# Shaping a minibinder for a fungal translationally controlled tumor protein

A protein surface that mixes acidic loops with exposed nonpolar side chains poses a difficult chemical problem: a partner must cover the greasy patches while compensating every polar group that it strips of water. Such a site, on the translationally controlled tumor protein homolog from sordariomyceta, was the target of a helical minibinder of 68 residues. Structures and changes in binding were assessed by computational prediction, not in the laboratory.

Target sequence: MIIYKDIITGDEIISDSYDLKEVDGAVYEVDCAMITLGAVEVNTGANASAEEAEEGVEDGAVQVNNVVNSFRLNSTQFDKKSYLSHLKTYMKKVKEALKAKEAPEETITAFEKGAQAYAKKIVANFKDYDFYIGESMDPDGMVVLMNYREDGVTPFVTVWKHGLVEMKV

Starting binder: QDKYLKIMIRSGKMAIKRFRDPEYKNSPRLKYKISEFEFQLRKARKYKDSPEYKEALKLFKELKKLKQ

Predicted structure:
């Protein structure tokens, strides 16, 4: 089993237990599923009491994205300008990491060309994307994209291929 | 921590803006966003007395009203 970690933050992003579809030579697209989480304790050191249930916030079943849940991704938000600014800085850091690992120039060129091609699709459809960051919530890390397939019900995430490092477990 | 709640608030405000748009008003994505936000609030329950948590709870209630 391979865990793919963010090259910048070390956060776990995705694994090979999912089908990773390479697109534009720059990303993996990963089809997700909505799963139901039952009334289980989801708590990090707080006392949960039935008598203290918040109005409108129940301990009942909820639907969550399987990838978001499994890798503890955190929902965040961008407008187009802030996203493109982040993406420019992020791609520079990924390129520096590739150079530090002595990646061939052909790999770096393909990364830049493919990332530009995919970024055009993001910009053209920007209103349809949701954004996530890794468990550390580091603003310099990968922003994982989410959208829905044309059926309107199948979620998929997009991760930057060259922003990932493999950890064999 | 304050970072987690601040991110949740930002995401909640943008979700409300999206689903007030007539193009998205009846989108099936709204129910998934409501569920995601509810789960996030459960994970943040230890901060329930903070102003940030109360703001996030207010945004969650607003988001739920859009599903009518």

Each variant was made from, and compared with, the best design up to that point, called the working design. All mutations were in the binder.

## 1. Y32R

Binder Y32, in helix 2, lay against target M34 and Y148. In prediction, Y32R looked like neither a better nor a worse binder than the starting design, which was retained. Arginine left M34 but still met Y148, and new hydrogen bonds elsewhere may have offset the contacts lost.

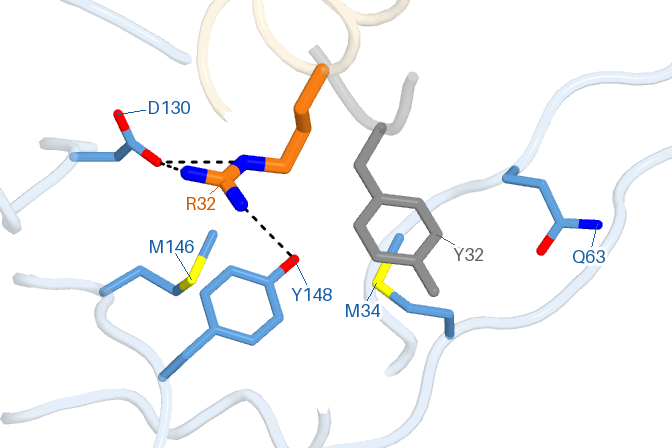
Y32R near target M34 and Y148, with the old side chain gray, the new one orange and target residues blue. Throughout, dashed lines are the polar contacts of just the one model drawn; the text goes by what most predictions agree on, which may be fewer bonds.

## 2. Y24F

Binder loop residue Y24 touched target K127 and hydrogen-bonded to D128. Against the modelled target, Y24F performed on par with the working design and was not kept. The ring stayed on K127, suggesting that the lost hydroxyl bond was dispensable.

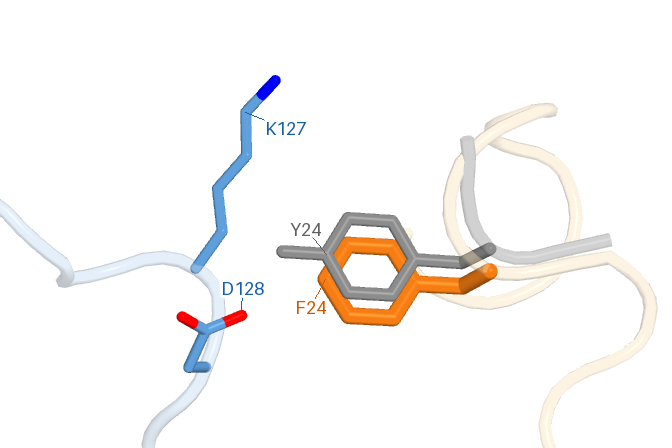
Y24F beside target K127 and D128.

## 3. R10L+M14Q+Y32F+F60Y

In helix 1, R10 grazed target T76 and Q77, and M14 met Q77. Binder Y32 covered target M34 and Y148, while F60, in helix 3, rested on target G56 and V57. The variant seemed, by computation, to bind more strongly and became the working design.

Q14 and F32 preserved their predecessors' contacts, whereas L10 and Y60 only skimmed the surface. Binder K64 gained a salt bridge to target E58, whose backbone lost its bond to binder E38. No single mutation could be credited.

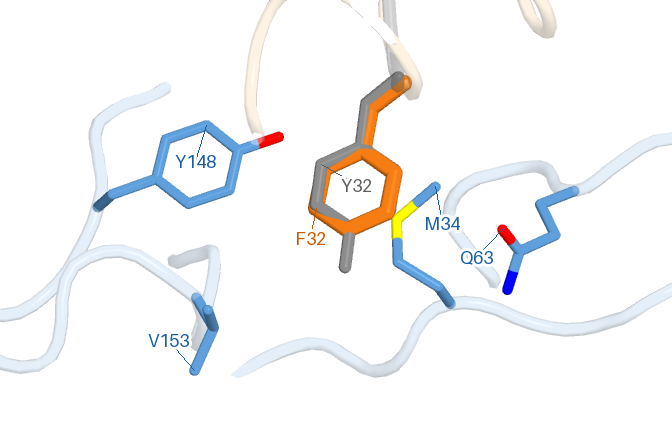
Y32F beside target M34 and Y148.

## 4. F32Q+E36M+F39M+K61R

Along helix 2, F32 met target M34 and Y148, E36 hydrogen-bonded to target Y132, and F39 covered target L37, V62 and V64. In helix 3, K61 brushed target E55 and G56. The variant was predicted to bind far less favorably and was discarded. No reliable arrangement emerged, although removing both aromatic rings and a carboxylate plausibly undermined helix 2's hold.

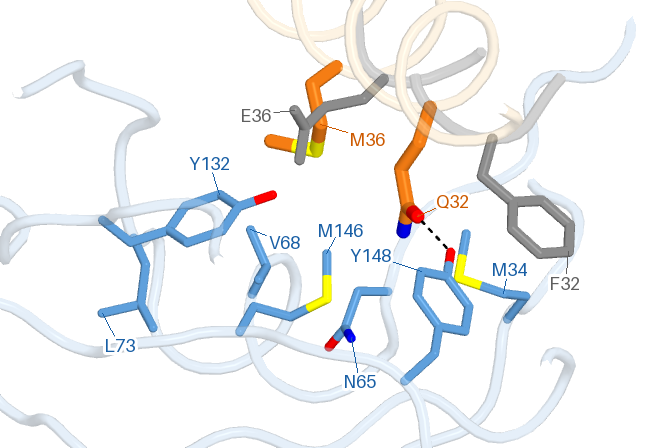
F32Q+E36M near target M34, Y132 and Y148.

## 5. S35E+E38K

In helix 2, S35 touched target Q63, while E38 lay on target V62, close to the like charge of E58. The predicted advantage went to the variant, which became the working design.

E35 reached target V62 and hydrogen-bonded to the Q63 backbone, and K38 settled against target E58. Binder K31 and Y60 gained hydrogen bonds to Q63 and E58, respectively. Relief of charge repulsion and the added bonds could both have contributed.

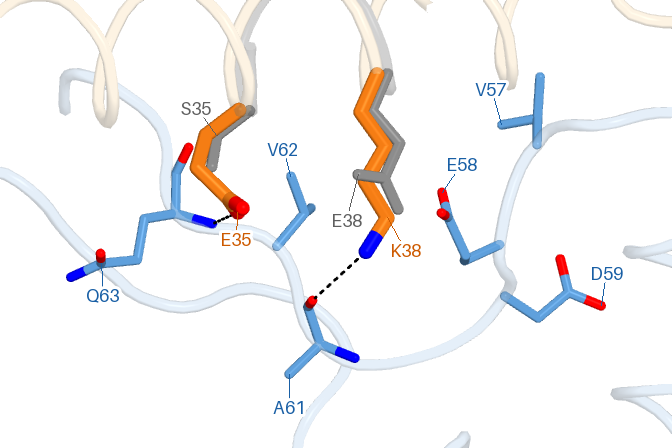
S35E+E38K with target E58, V62 and Q63.

## 6. E36N

Binder E36 leaned on target Y132 and hydrogen-bonded to it. E36N looked like a far worse binder in prediction and was rejected. It could not be placed with confidence; the shorter, neutral amide probably could not replace glutamate's reach or charge.

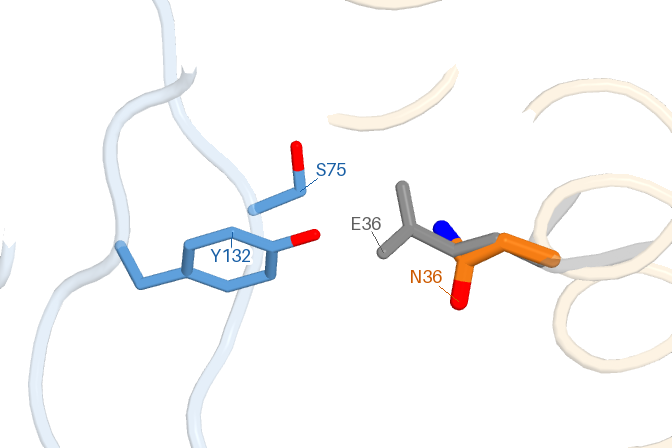
E36N with target S75 and Y132.

## 7. Y4A

Y4, early in helix 1, rested on target M137. Against the modelled target, Y4A performed better than the working design and replaced it. Alanine still touched M137, binder I7 reached target I133, and binder M8 formed a backbone-to-backbone hydrogen bond with target S75. Binder K33 traded its salt bridge to target D130 for a bond to S75. Removing the bulky ring may have let helix 1 sit closer.

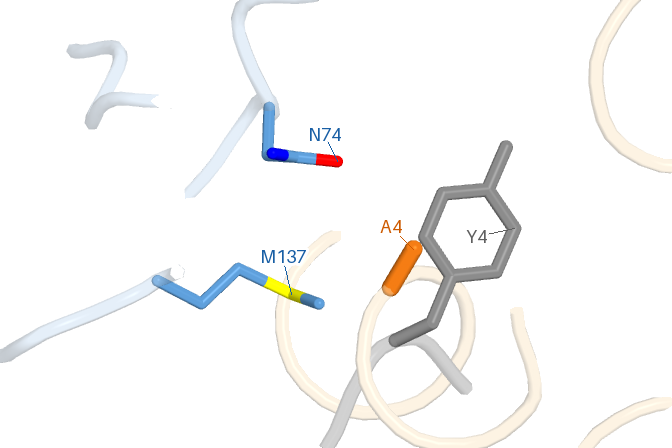
Y4A beside target N74 and M137.

## 8. F32L

Binder F32 lay across target M34 and Y148. F32L seemed, by computation, to bind far less strongly and was dropped. Although no dependable geometry was available, the result suggested that hydrophobicity alone was insufficient here, perhaps because branched leucine lacked the ring's reach and flat face.

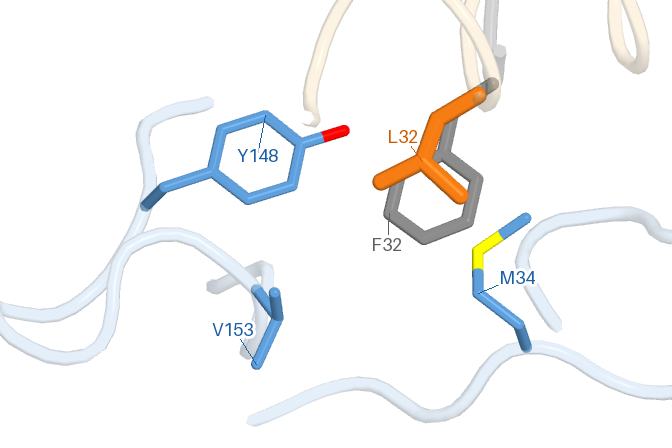
F32L with target M34, Y148 and V153.

## 9. P28E

P28, near the start of helix 2, touched target V153. In simulations of the complex, P28E was predicted to bind less favorably, and it was not adopted. Glutamate kept that contact, but binder E23 and Y24 lost their polar links to target K127 and D128. Proline's rigidity may have positioned the preceding loop.

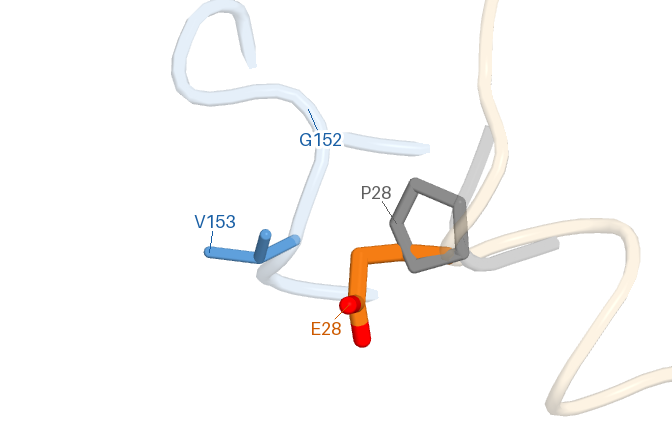
P28E beside target G152 and V153.

## 10. I7Q+Y24F+E35S+R42Q

Binder I7 nestled among target S75, T76, I133 and M137. Y24 bonded to target D128, E35 to the target's Q63 backbone, and R42, lying along the target's acidic loop, to the backbone of E58 and G60. The working design held a large predicted advantage and remained.

Q7 engaged only T76, F24 touched target K127 instead of D128, and S35 lost the backbone bond. Q42 kept its hydrogen bonds but not arginine's broader contact. Since Y24F had earlier been neutral, the other mutations were likelier causes.

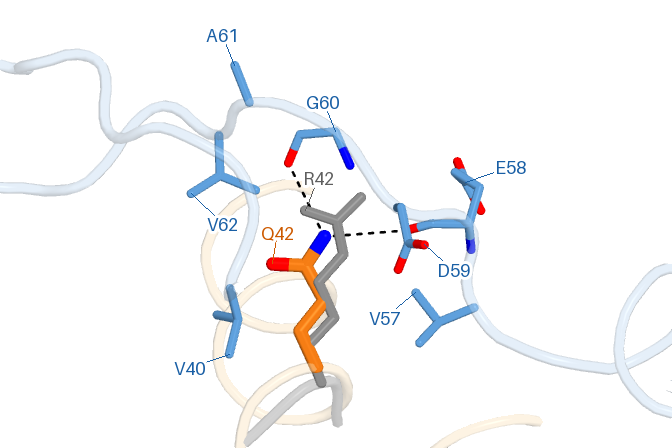
R42Q with target V57, E58, D59 and G60.

## 11. F32Q

The ring of binder F32 contacted target M34 and Y148. F32Q looked like a worse binder in prediction and was set aside. Glutamine exchanged those nonpolar contacts for hydrogen bonds to target Y132 and Y148, a partial compensation that might explain why it cost less than leucine.

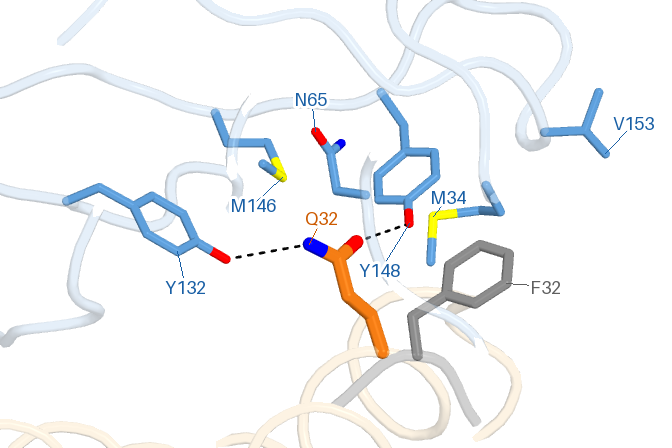
F32Q with target M34, Y132 and Y148.

## 12. I7M+L10R

Binder I7 met target S75, T76, I133 and M137, while binder L10 skimmed target T76 and Q77. Against the modelled target, the variant performed worse and was not kept. R10 remained peripheral, M7 touched target N74 instead of S75, and binder M8, K33 and E36 all lost their bonds to S75. The longer methionine may have shifted helix 1, though its effect was not isolated.

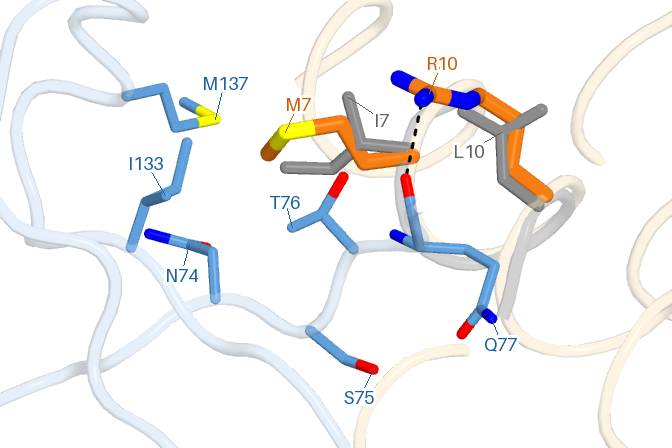
I7M+L10R near target S75, T76, Q77 and M137.

## 13. E36A+F39Y

Binder E36 hydrogen-bonded to target S75 and Y132, and F39 covered target L37, V62 and V64. The variant seemed, by computation, to bind far less strongly and was rejected. Y39 preserved the ring contacts and added a bond to target N69, whereas A36 merely grazed target Q63. As with E36N, the missing carboxylate was the likely cause.

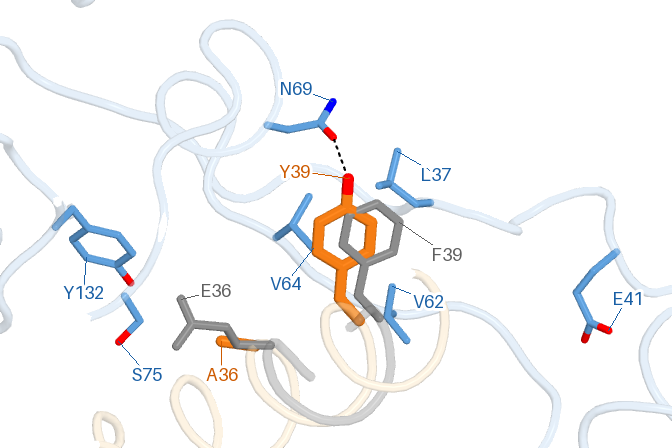
E36A+F39Y with target L37, N69, S75 and Y132.

## 14. E36W+R42F

Binder E36 linked target S75 and Y132, while R42 bonded to the target backbone at E58 and G60. Simulations predicted that the variant would bind far less favorably, and it was discarded. Its placement was uncertain, but bulky aromatic groups presumably could not reproduce these polar interactions.

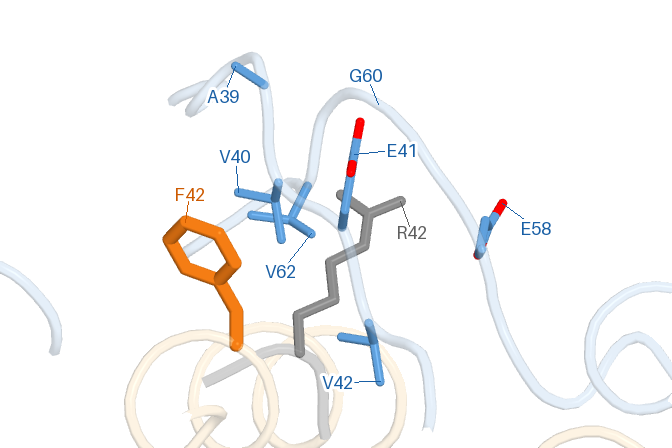
R42F near target V42, E58 and G60.

## 15. E23V

Binder loop residue E23 formed a salt bridge with target K127. The predicted comparison with E23V strongly favored the working design, which stood. Valine found no lasting partner, and helix 1 lost contacts with target I133 and S75. The charge pair may have steadied the whole binder, though these distant losses had no evident mechanism.

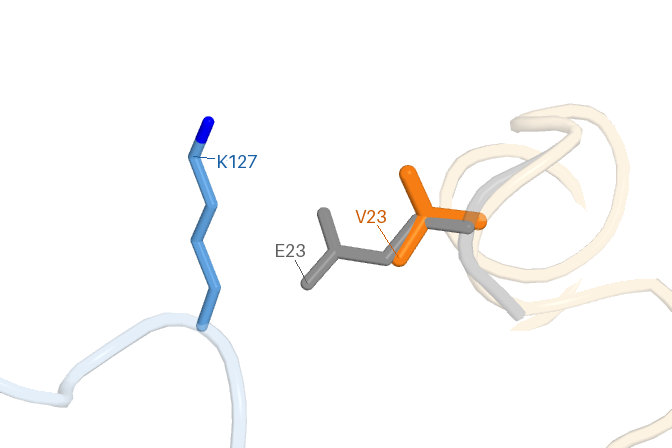
E23V beside target K127.

## 16. M8H+K38I+F39Y+R45N

Binder M8 shared a backbone bond with target S75, and K38 touched target E58 and V62 while bonding to the A61 backbone. F39 covered target L37, V62 and V64, and loop residue R45 paired with target D59. The variant looked like a worse binder in prediction and was dropped.

Y39 kept the ring contacts, but H8 and I38 touched the target without hydrogen bonds, and N45 disengaged. Losing positive charge beside the acidic loop plausibly contributed.

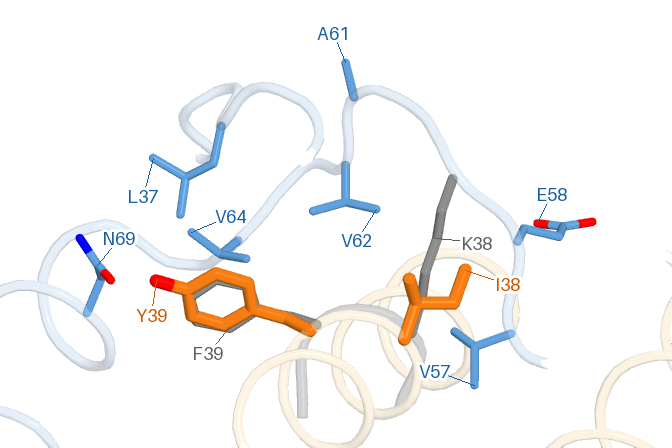
K38I+F39Y with target L37, E58, A61 and V62.

## 17. K3A+R29V+K38Y+R45L

Binder K3 touched target M137, and R29 engaged the target's D128 backbone, D130 carboxylate and Y148 ring. Binder K38 and R45 held the acidic loop around target E58 and D59. Against the modelled target, the variant performed far worse and was rejected.

The binder lay differently, with Y38 against target M1, I3, S15 and S17 and L45 against target V169, while A3 and V29 lacked stable partners. Removing so many basic groups probably erased its match to the acidic site.

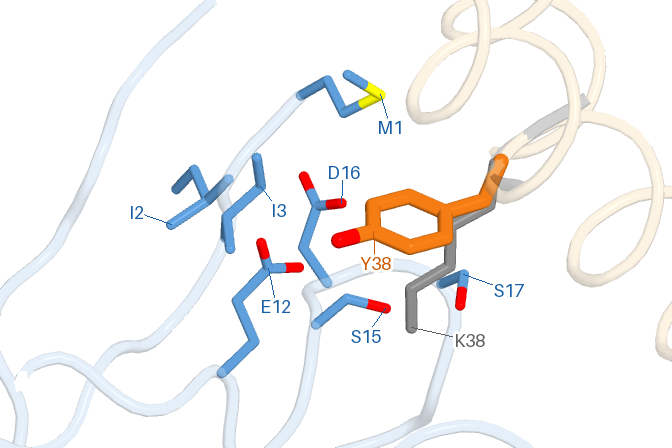
K38Y near target M1, I3, S15 and S17, with the old binder superimposed on the new pose.

## 18. E35T

Binder E35 lay against target V62 and Q63 and bonded to the latter's backbone. E35T seemed, by computation, to bind far less strongly and was not kept. Threonine touched both residues but lost the bond, presumably for lack of reach. Binder K31 also released Q63 and helix 1 lost contacts, although binder K38 gained a salt bridge to target E58.

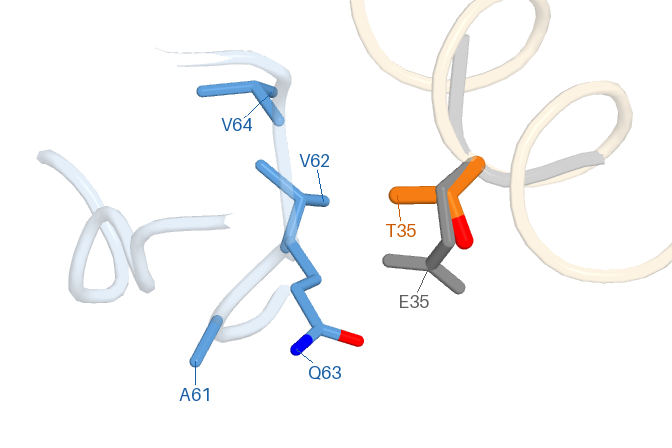
E35T with target V62 and Q63.

## The final design and the preferences of the site

The best design was variant 7, carrying Y4A+R10L+M14Q+Y32F+S35E+E38K+F60Y. It was predicted to bind far better than the starting design, with a confidently modelled interface.

Final binder: QDKALKIMILSGKQAIKRFRDPEYKNSPRLKFKIEEFKFQLRKARKYKDSPEYKEALKLYKELKKLKQ

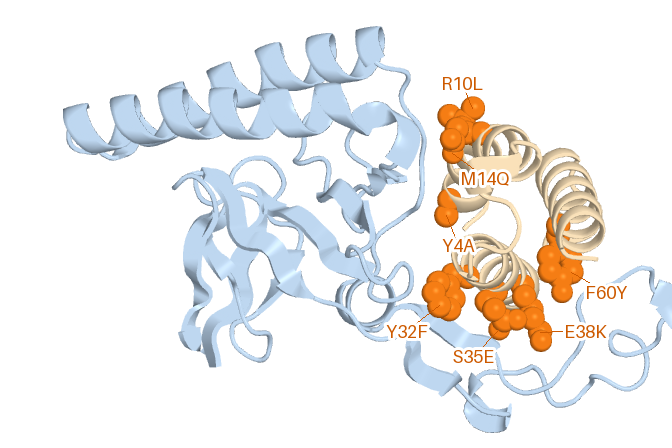
The final complex, with the target pale blue, the binder pale orange and side chains that differ from the start as orange spheres.

The predictions favored an interface centered on binder helix 2. Single mutations gave the firmest support: glutamate at 36 for target S75 and Y132, glutamate at 35 for the target's Q63 backbone, phenylalanine at 32 against target M34 and Y148, proline at 28, and glutamate at loop position 23 opposite target K127. In helix 1, a small residue was preferred at 4.

Combined mutations and contacts pointed, less firmly, to isoleucine at binder position 7, an aromatic ring at 39, and basic side chains at 29, 38, 42 and 45 facing the target's carboxylates and backbone carbonyls. The predictions argued against shortening the key glutamates, placing leucine at 32, or exchanging charged anchors for hydrophobic bulk. Even on this acidic surface, they favored matching each side chain to its local partner, whether that called for a base, a ring or an acid.